# Nanobody designs against a Lysobacter HTH HARE-type protein

The target was the HTH HARE-type domain-containing protein of Lysobacter arseniciresistens.

Target sequence: MGQPPTIQQRVVDIATALVKKRPDGARFIDIELAVLKVMPDINRNTLRGALNRFGNNLPQGIIRPARGLYVTPDAWAKRDKTKPVPWRVDRQREK

Starting nanobody, numbered sequentially along the chain: QVQLVESGGGLVQPGRSLRLSCAASGYLFRILDLAWYRQAPGKQRELVASIRDDGSTNYADSVKGRFTISRDNGKNTVYLQMNSLKPEDTAVYYCNVSDTDYWGQGTQVTVSS

Predicted structure:
């Protein structure tokens, strides 16, 4: 049975494609904007919920080495280590 | 999942033109970077042209000025306009989502008298 992908699956697919094509990874806002480019009419609360679930259940091949930064393990290993991590959480943050 | 289907190949005389099309399935097209590669018998596959989701392009030196890559986001399609074809352009042309294993099946272009 060929069911269309759920909104959650579409968000996961979009985020995964974006992260994998970026050598420096993707930030939360980049993923959000990519989803809006593909699904401009998505309800904002639905979008934020789907992105939160993506972050809590990362697909194989994606890691989150810092809050709001999503990258492949290979890209993370090959990163310019002379640069600071773009987003670092020194404490727990509510968001 | 992305599926790619190339079309538009054929047998043409030198100096003529062909337009290749690559139709992509699925809803991800708008954020994908796509490329055309070619492979002649006995040779390694080589990049011909690429186009990013923002429309920026890159070309192999051997085709600059003769080939044009473009995209139509409304039709989920990437094109390769090939002008002033030469016998050395003879190859199977493949469409590819850049930096991935998503490849089409290829379309044959043969430039011969």
């Amino acid at each position: 049975m060929g069911q269309p992908p759920t909104i959650q699956q579409r968000v996961v697919d979009i985020a995964t494609a974006l992260v994998k094509k970026r050598p420096d990874g993707a930030r939360f806002i980049d993923i959000e904007l990519a989803v809006l480019k593909v699904m401009p009419d998505i309800n904002r609360n639905t979008l934020r919920g789907a992105l939160n679930r993506f972050g809590n259940n990362l697909p194989q091949g994606i890691i989150r080495p810092a809050r709001g930064l999503y990258v492949t393990p290979d890209a993370w290993a090959k990163r310019d280590k002379t640069k600071p991590v773009p987003w670092r959480v020194d404490r727990q943050r509510e968001k | 999942q992305v599926q790619l289907v190339e079309s538009g190949g054929g047998l043409v005389q030198p100096g003529r033109s062909l337009r290749l099309s690559c139709a992509a399935s699925g809803y991800l097209f708008r954020i994908l970077d796509l490329a055309w590669y070619r492979q002649a018998p006995g040779k390694q596959r080589e990049l011909v042209a690429s186009i990013r989701d923002d429309g920026s392009t890159n070309y192999a030196d051997s085709v600059k000025g003769r080939f044009t890559i473009s995209r139509d986001n409304g039709k989920n399609t990437v094109y390769l306009q090939m002008n002033s074809l030469k016998p050395e352009d003879t190859a199977v042309y493949y469409c590819n989502v850049s930096d991935t294993d998503y490849w089409g099946q290829g379309t044959q272009v043969t430039v011969s008298s």

All structures and binding effects described here were predicted by computation, and none is an experimental finding.

## CDR1 and the target's helices

The first design was Y27I+R30K. Binder Y27 had rested against target P5, R10, D13 and V38, hydrogen-bonding to D13, while binder R30 lay against target K37. The variant was predicted to bind far worse, and the parent sequence was kept. No reliable binding arrangement emerged. Losing the tyrosine's polar tip may have mattered, but the two mutations could not be separated.

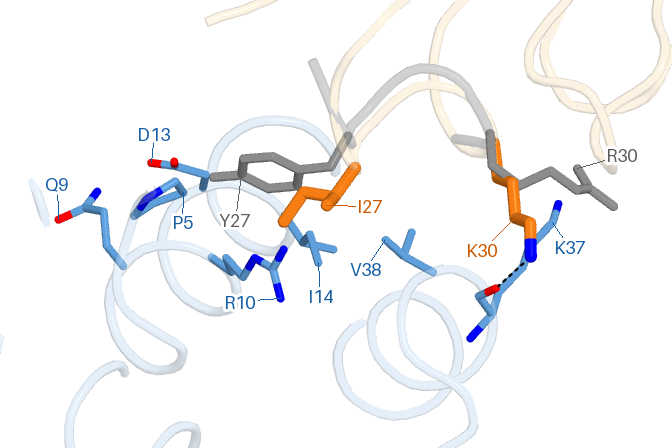
Y27I+R30K near target R10, D13, K37 and V38, with old side chains gray, new ones orange and target residues blue. Only one of the repeated predictions is pictured each time, with dashes for its possible hydrogen bonds; the text goes by what most predictions agree on, which may be fewer bonds.

R30L+D99G replaced the arginine beside target K37 and a CDR3 aspartate that had no stable target contact. The change helped predicted binding and became the parent sequence. Binder L30 lay against target K37 and V38 and made a backbone hydrogen bond to K37, while G99 stayed out of contact. Leucine plausibly suited the nonpolar valine and removed a positive charge next to a lysine, although D99G may have contributed indirectly.

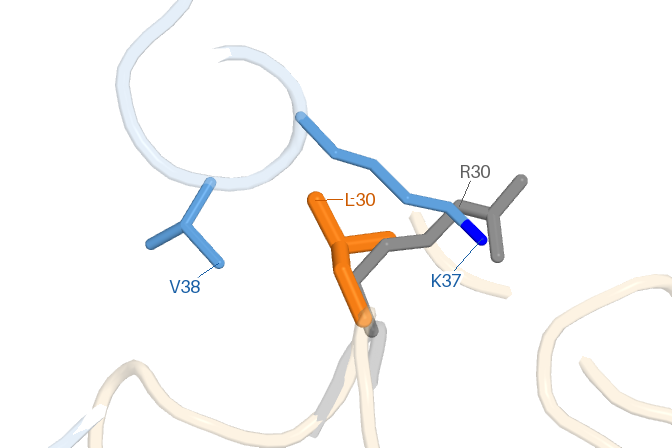
R30L beside target K37 and V38.

Y27W enlarged the binder ring that now touched target P5, R10 and D13. The prediction was a setback, so tyrosine stayed. W27 touched target R10, D13, I14 and V38, but the P5 contact and the hydrogen bond to D13 disappeared, as did the packing of binder L30 on target K37. Extra ring surface apparently did not compensate for these losses.

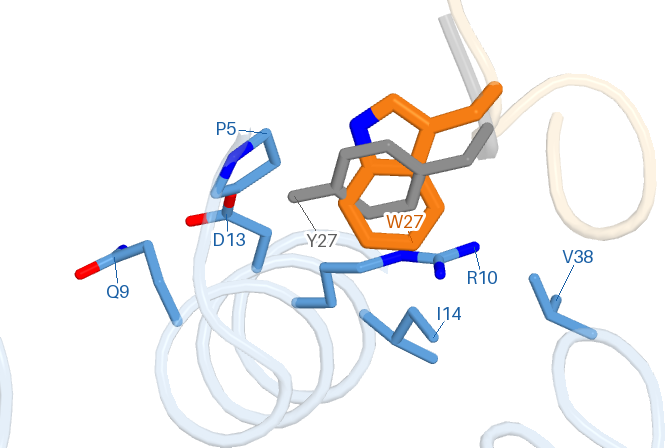
Y27W among target P5, R10, D13, I14 and V38.

Y27N+L28P altered the same tyrosine and its neighbour, binder L28, which sat against target D13 and I14. The pair appeared severely detrimental to predicted binding and was dropped. The nanobody took a different pose, in which neither new residue held a lasting contact. Asparagine's shorter reach or proline's constraint on the backbone could have undone the original fit.

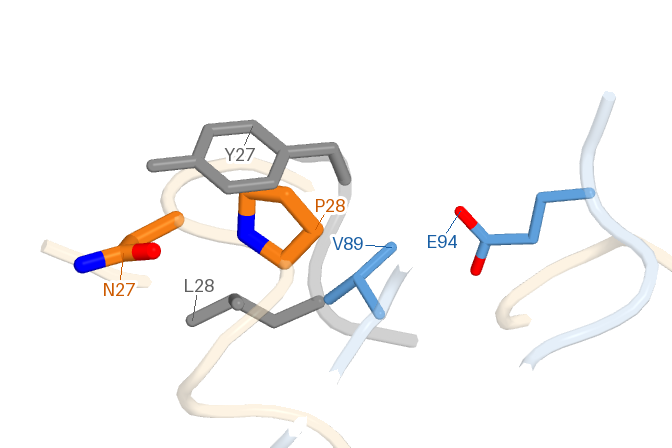
Y27N+L28P with target V89 and E94, the old binder overlaid on the new pose.

L28W changed only the leucine against target D13 and I14. As far as modelled binding went, it was highly detrimental, and leucine was retained. The model could not place the nanobody with confidence, which suggested that there was too little room for an indole against this helix.

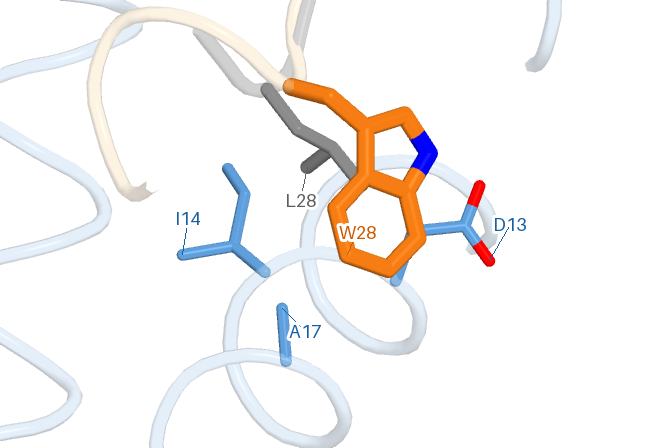
L28W near target D13, I14 and A17, the variant overlaid on the earlier design's pose.

L30R+D33Q restored the arginine beside target K37 and V38 and neutralized binder D33, which had packed against target K21 and formed a salt bridge with it. Judged against the parent sequence, it conferred greatly diminished predicted binding and was discarded. No dependable pose was found. The starting design had docked with R30, so suspicion fell on the lost charge at 33, though D33Q was never tested alone.

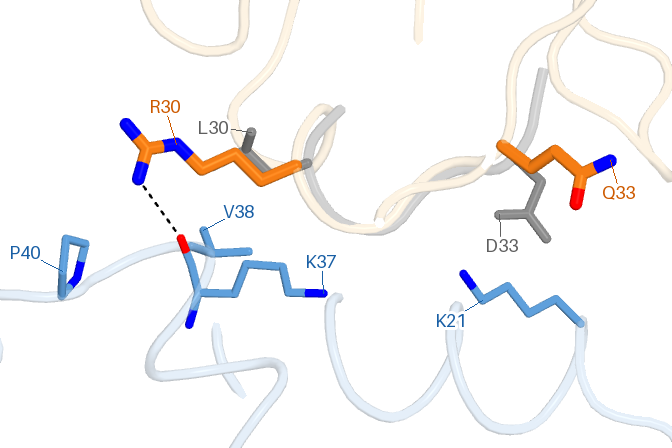
L30R+D33Q near target K21, K37 and V38.

## CDR2 and its CDR1 neighbours

L28T+D54Y shortened the leucine on target D13 and I14 and replaced a CDR2 aspartate that had no consistent contact. The variant was predicted to bind worse and was not kept. Binder T28 touched target D13, I14 and A17, and Y54 only grazed target K37. These contacts did not explain the decline. A more polar residue against I14, or less negative charge near K37, might have been responsible.

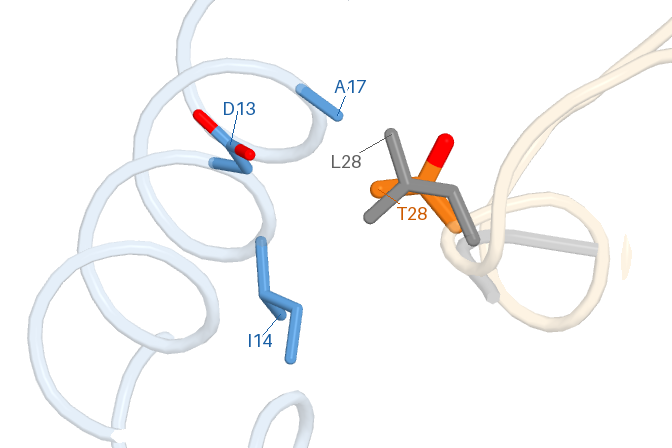
L28T beside target D13, I14 and A17.

D53T removed the binder carboxylate that formed salt bridges with target K21 and K37. The change badly hurt predicted binding, so aspartate stayed. T53 merely brushed K21, and binder L30 lost its backbone hydrogen bond to K37, although binder Y27 gained contact with target V38. The aspartate probably both attracted the lysines and helped hold K37 in place beside CDR1.

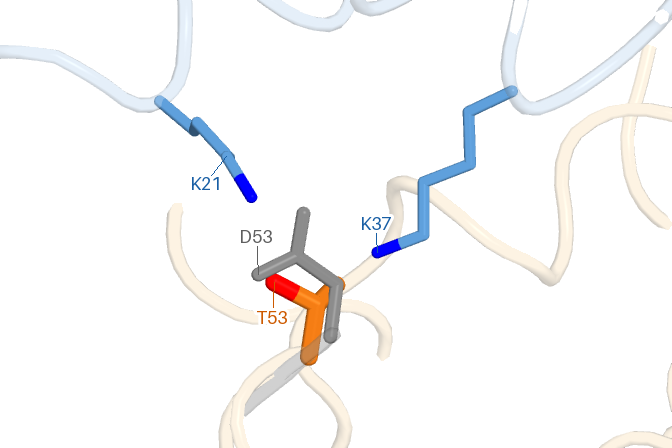
D53T with target K21 and K37.

Y27E+R52T replaced the tyrosine that touched target P5 and R10 and hydrogen-bonded to D13, together with a CDR2 arginine that had no steady partner. The prediction was an improvement, and this became the parent sequence. Binder E27 formed a salt bridge with target R10 and lay against V38, while T52 remained off the target. The new ion pair was a likely contributor, but both mutations made the binder more negative opposite a basic surface, and neither was isolated.

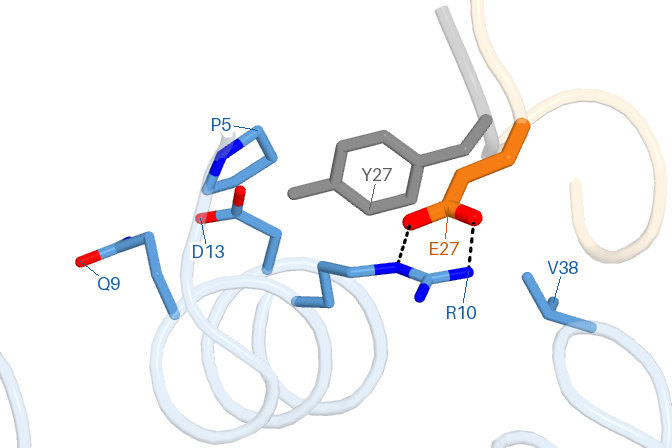
Y27E among target P5, R10, D13 and V38.

## The middle of CDR1 and the flanking acids

E27H+I31L changed the glutamate paired with target R10 and also binder I31, which sat on target I14 and A34 and made a backbone hydrogen bond to K21. The pair appeared strongly detrimental to predicted binding and was set aside. The model settled on no convincing complex. A mostly neutral histidine would not be expected to replace the salt bridge, and leucine's different branching may have added to the cost.

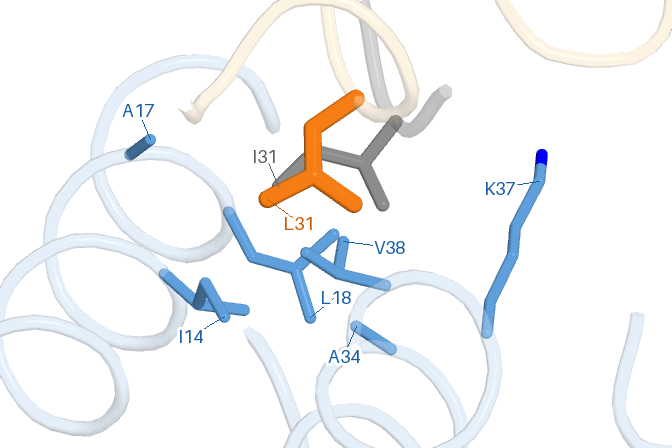
I31L among target I14, A17, L18, A34 and V38.

I31L+L32S repeated that isoleucine mutation and shrank binder L32, which had only skimmed target A17 and K21. As far as computed binding went, it was detrimental, and the parent sequence stood. L31 kept the isoleucine's contacts and added target V38, while S32 had no lasting contact. Leucine at 31 was therefore compatible with docking, which pointed toward E27H in the previous design. Here the contacts left the loss unexplained, though a small polar residue at 32 may have supported the loop less well.

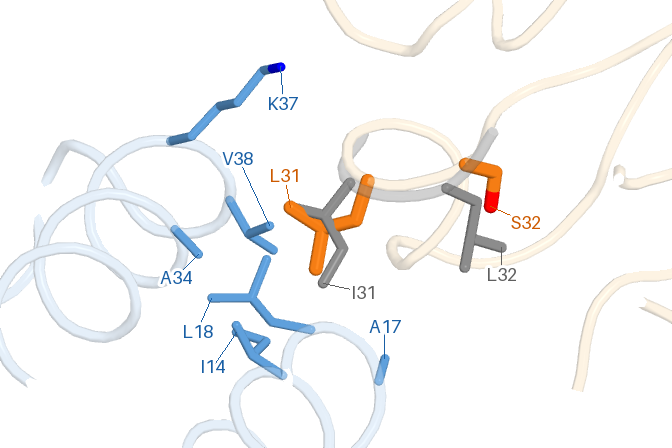
I31L+L32S near target I14, A17, A34 and V38.

L30W+L32Y put aromatic rings in place of two binder leucines. L30 had touched target V38 and made a backbone hydrogen bond to K37, while L32 lay at the fringe of A17 and K21. Against the parent sequence, the pair conferred much weaker predicted binding and was not adopted. No trustworthy pose remained. Tryptophan may have crowded K37 and V38, but the tyrosine's share was unknown.

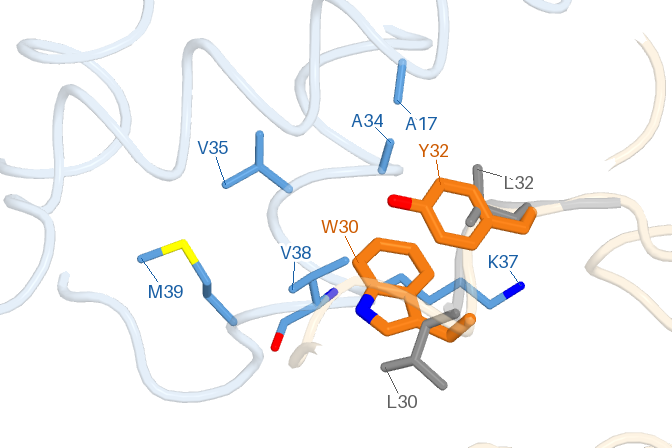
L30W+L32Y near target A17, A34, K37 and V38, the variant overlaid on the earlier design's pose.

L28F+D54Y changed the leucine on target D13 and I14 and the aspartate that by now lightly touched target K37. The variant was predicted to bind far worse and was dropped. Its placement on the target was uncertain. D54Y had allowed docking in an earlier background, whereas L28W had not, so a ring at 28 was the likelier problem.

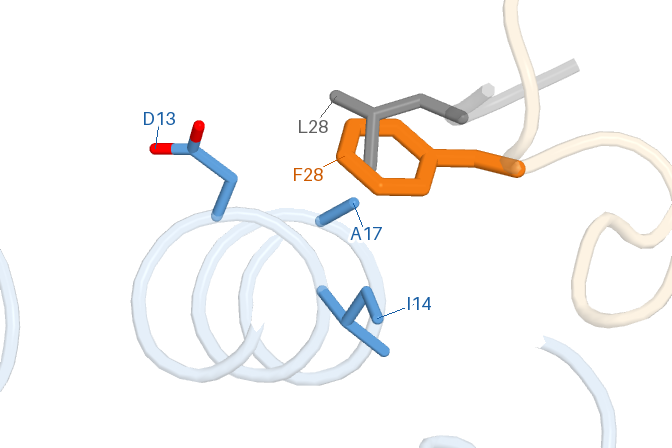
L28F beside target D13, I14 and A17.

L30M+I31E replaced the leucine by target K37 and V38 and the isoleucine on target I14 and A34. The change greatly hurt predicted binding and was not carried forward. Without a credible pose, no new contacts could be assigned. Burying a carboxylate in this hydrophobic patch was probably costly, though an effect of methionine could not be excluded.

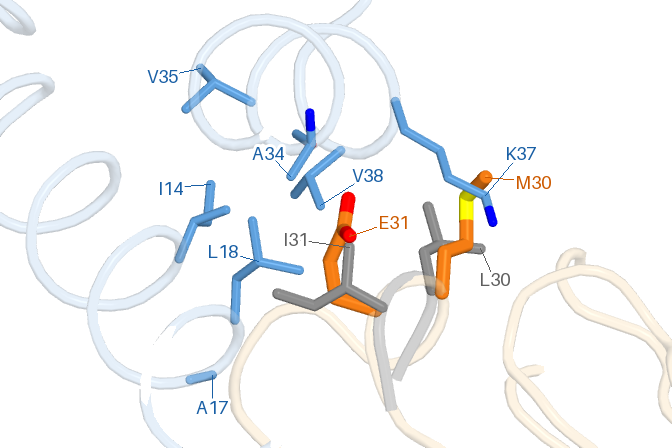
L30M+I31E near target I14, L18, A34 and V38, the variant overlaid on the earlier design's pose.

E27L+D53S removed the binder acids paired with target R10 and with target K21 and K37. The prediction was a large setback, leaving the parent sequence unchanged. The model found no well-defined complex. Neither replacement could form a salt bridge, and the outcome agreed with the cost of D53T alone.

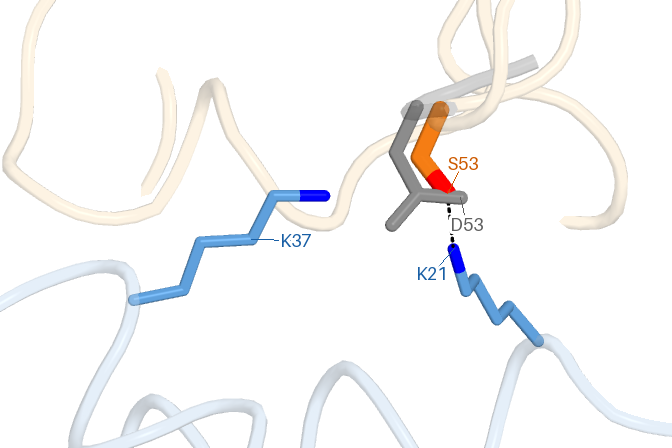
D53S with target K21 and K37.

## CDR1 positions 32 and 34

L32W enlarged the binder leucine that had only skimmed target A17 and K21. It appeared beneficial to predicted binding and entered the parent sequence. W32 itself only grazed K21, but neighbouring binder I31 gained contacts with target A17, L18 and V38. The tryptophan probably acted indirectly, shaping the loop so that I31 seated more fully.

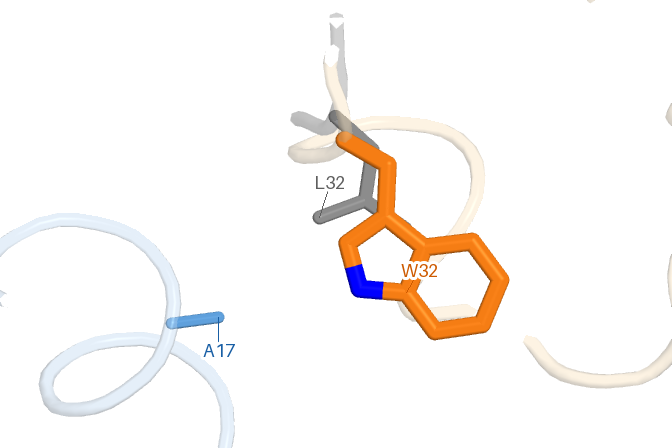
L32W near target A17.

L34M+T100S changed a CDR1 leucine and a CDR3 threonine, neither in steady contact with the target. As far as predicted binding went, it was roughly neutral, and the parent sequence was kept. Both new residues also stayed off the target, as was plausible for conservative mutations outside the interface.

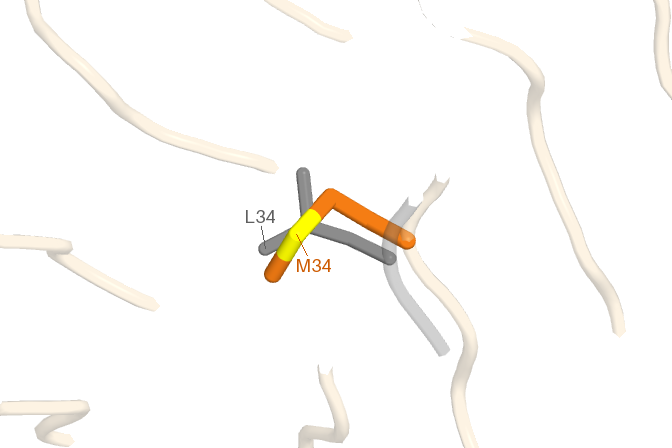
L34M, with no target residue close enough to be drawn.

## The interface as a whole

The best design carried Y27E+R30L+L32W+R52T+D99G. It was predicted to bind far better than the starting nanobody, with moderate confidence in the modelled interface.

Final sequence: QVQLVESGGGLVQPGRSLRLSCAASGELFLIWDLAWYRQAPGKQRELVASITDDGSTNYADSVKGRFTISRDNGKNTVYLQMNSLKPEDTAVYYCNVSGTDYWGQGTQVTVSS

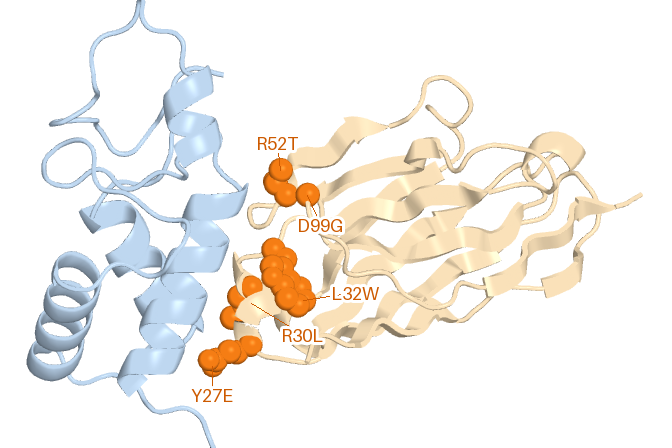
The whole final complex, with the target pale blue, the binder pale orange and side chains that differ from the start as orange spheres.

The predictions favored a hydrophobic centre flanked by acids, supplied mainly by CDR1. Binder I31 covered target I14, A17, L18, A34 and V38, with its backbone bonded to K21. Medium-sized aliphatic side chains suited the positions beside it, with L28 on target D13 and I14 and L30 on target K37 and V38. Tryptophan was favored at 32, at the edge of the contact.

Around that centre, the predictions favored binder E27 opposite target R10, D33 opposite K21, and D53 between K21 and K37. D53 had the clearest evidence, since the other two were changed only in pairs. The models argued against removing these acids, putting a ring at 28 or tryptophan at 27, and, less certainly, against tryptophan at 30 or a charge at 31.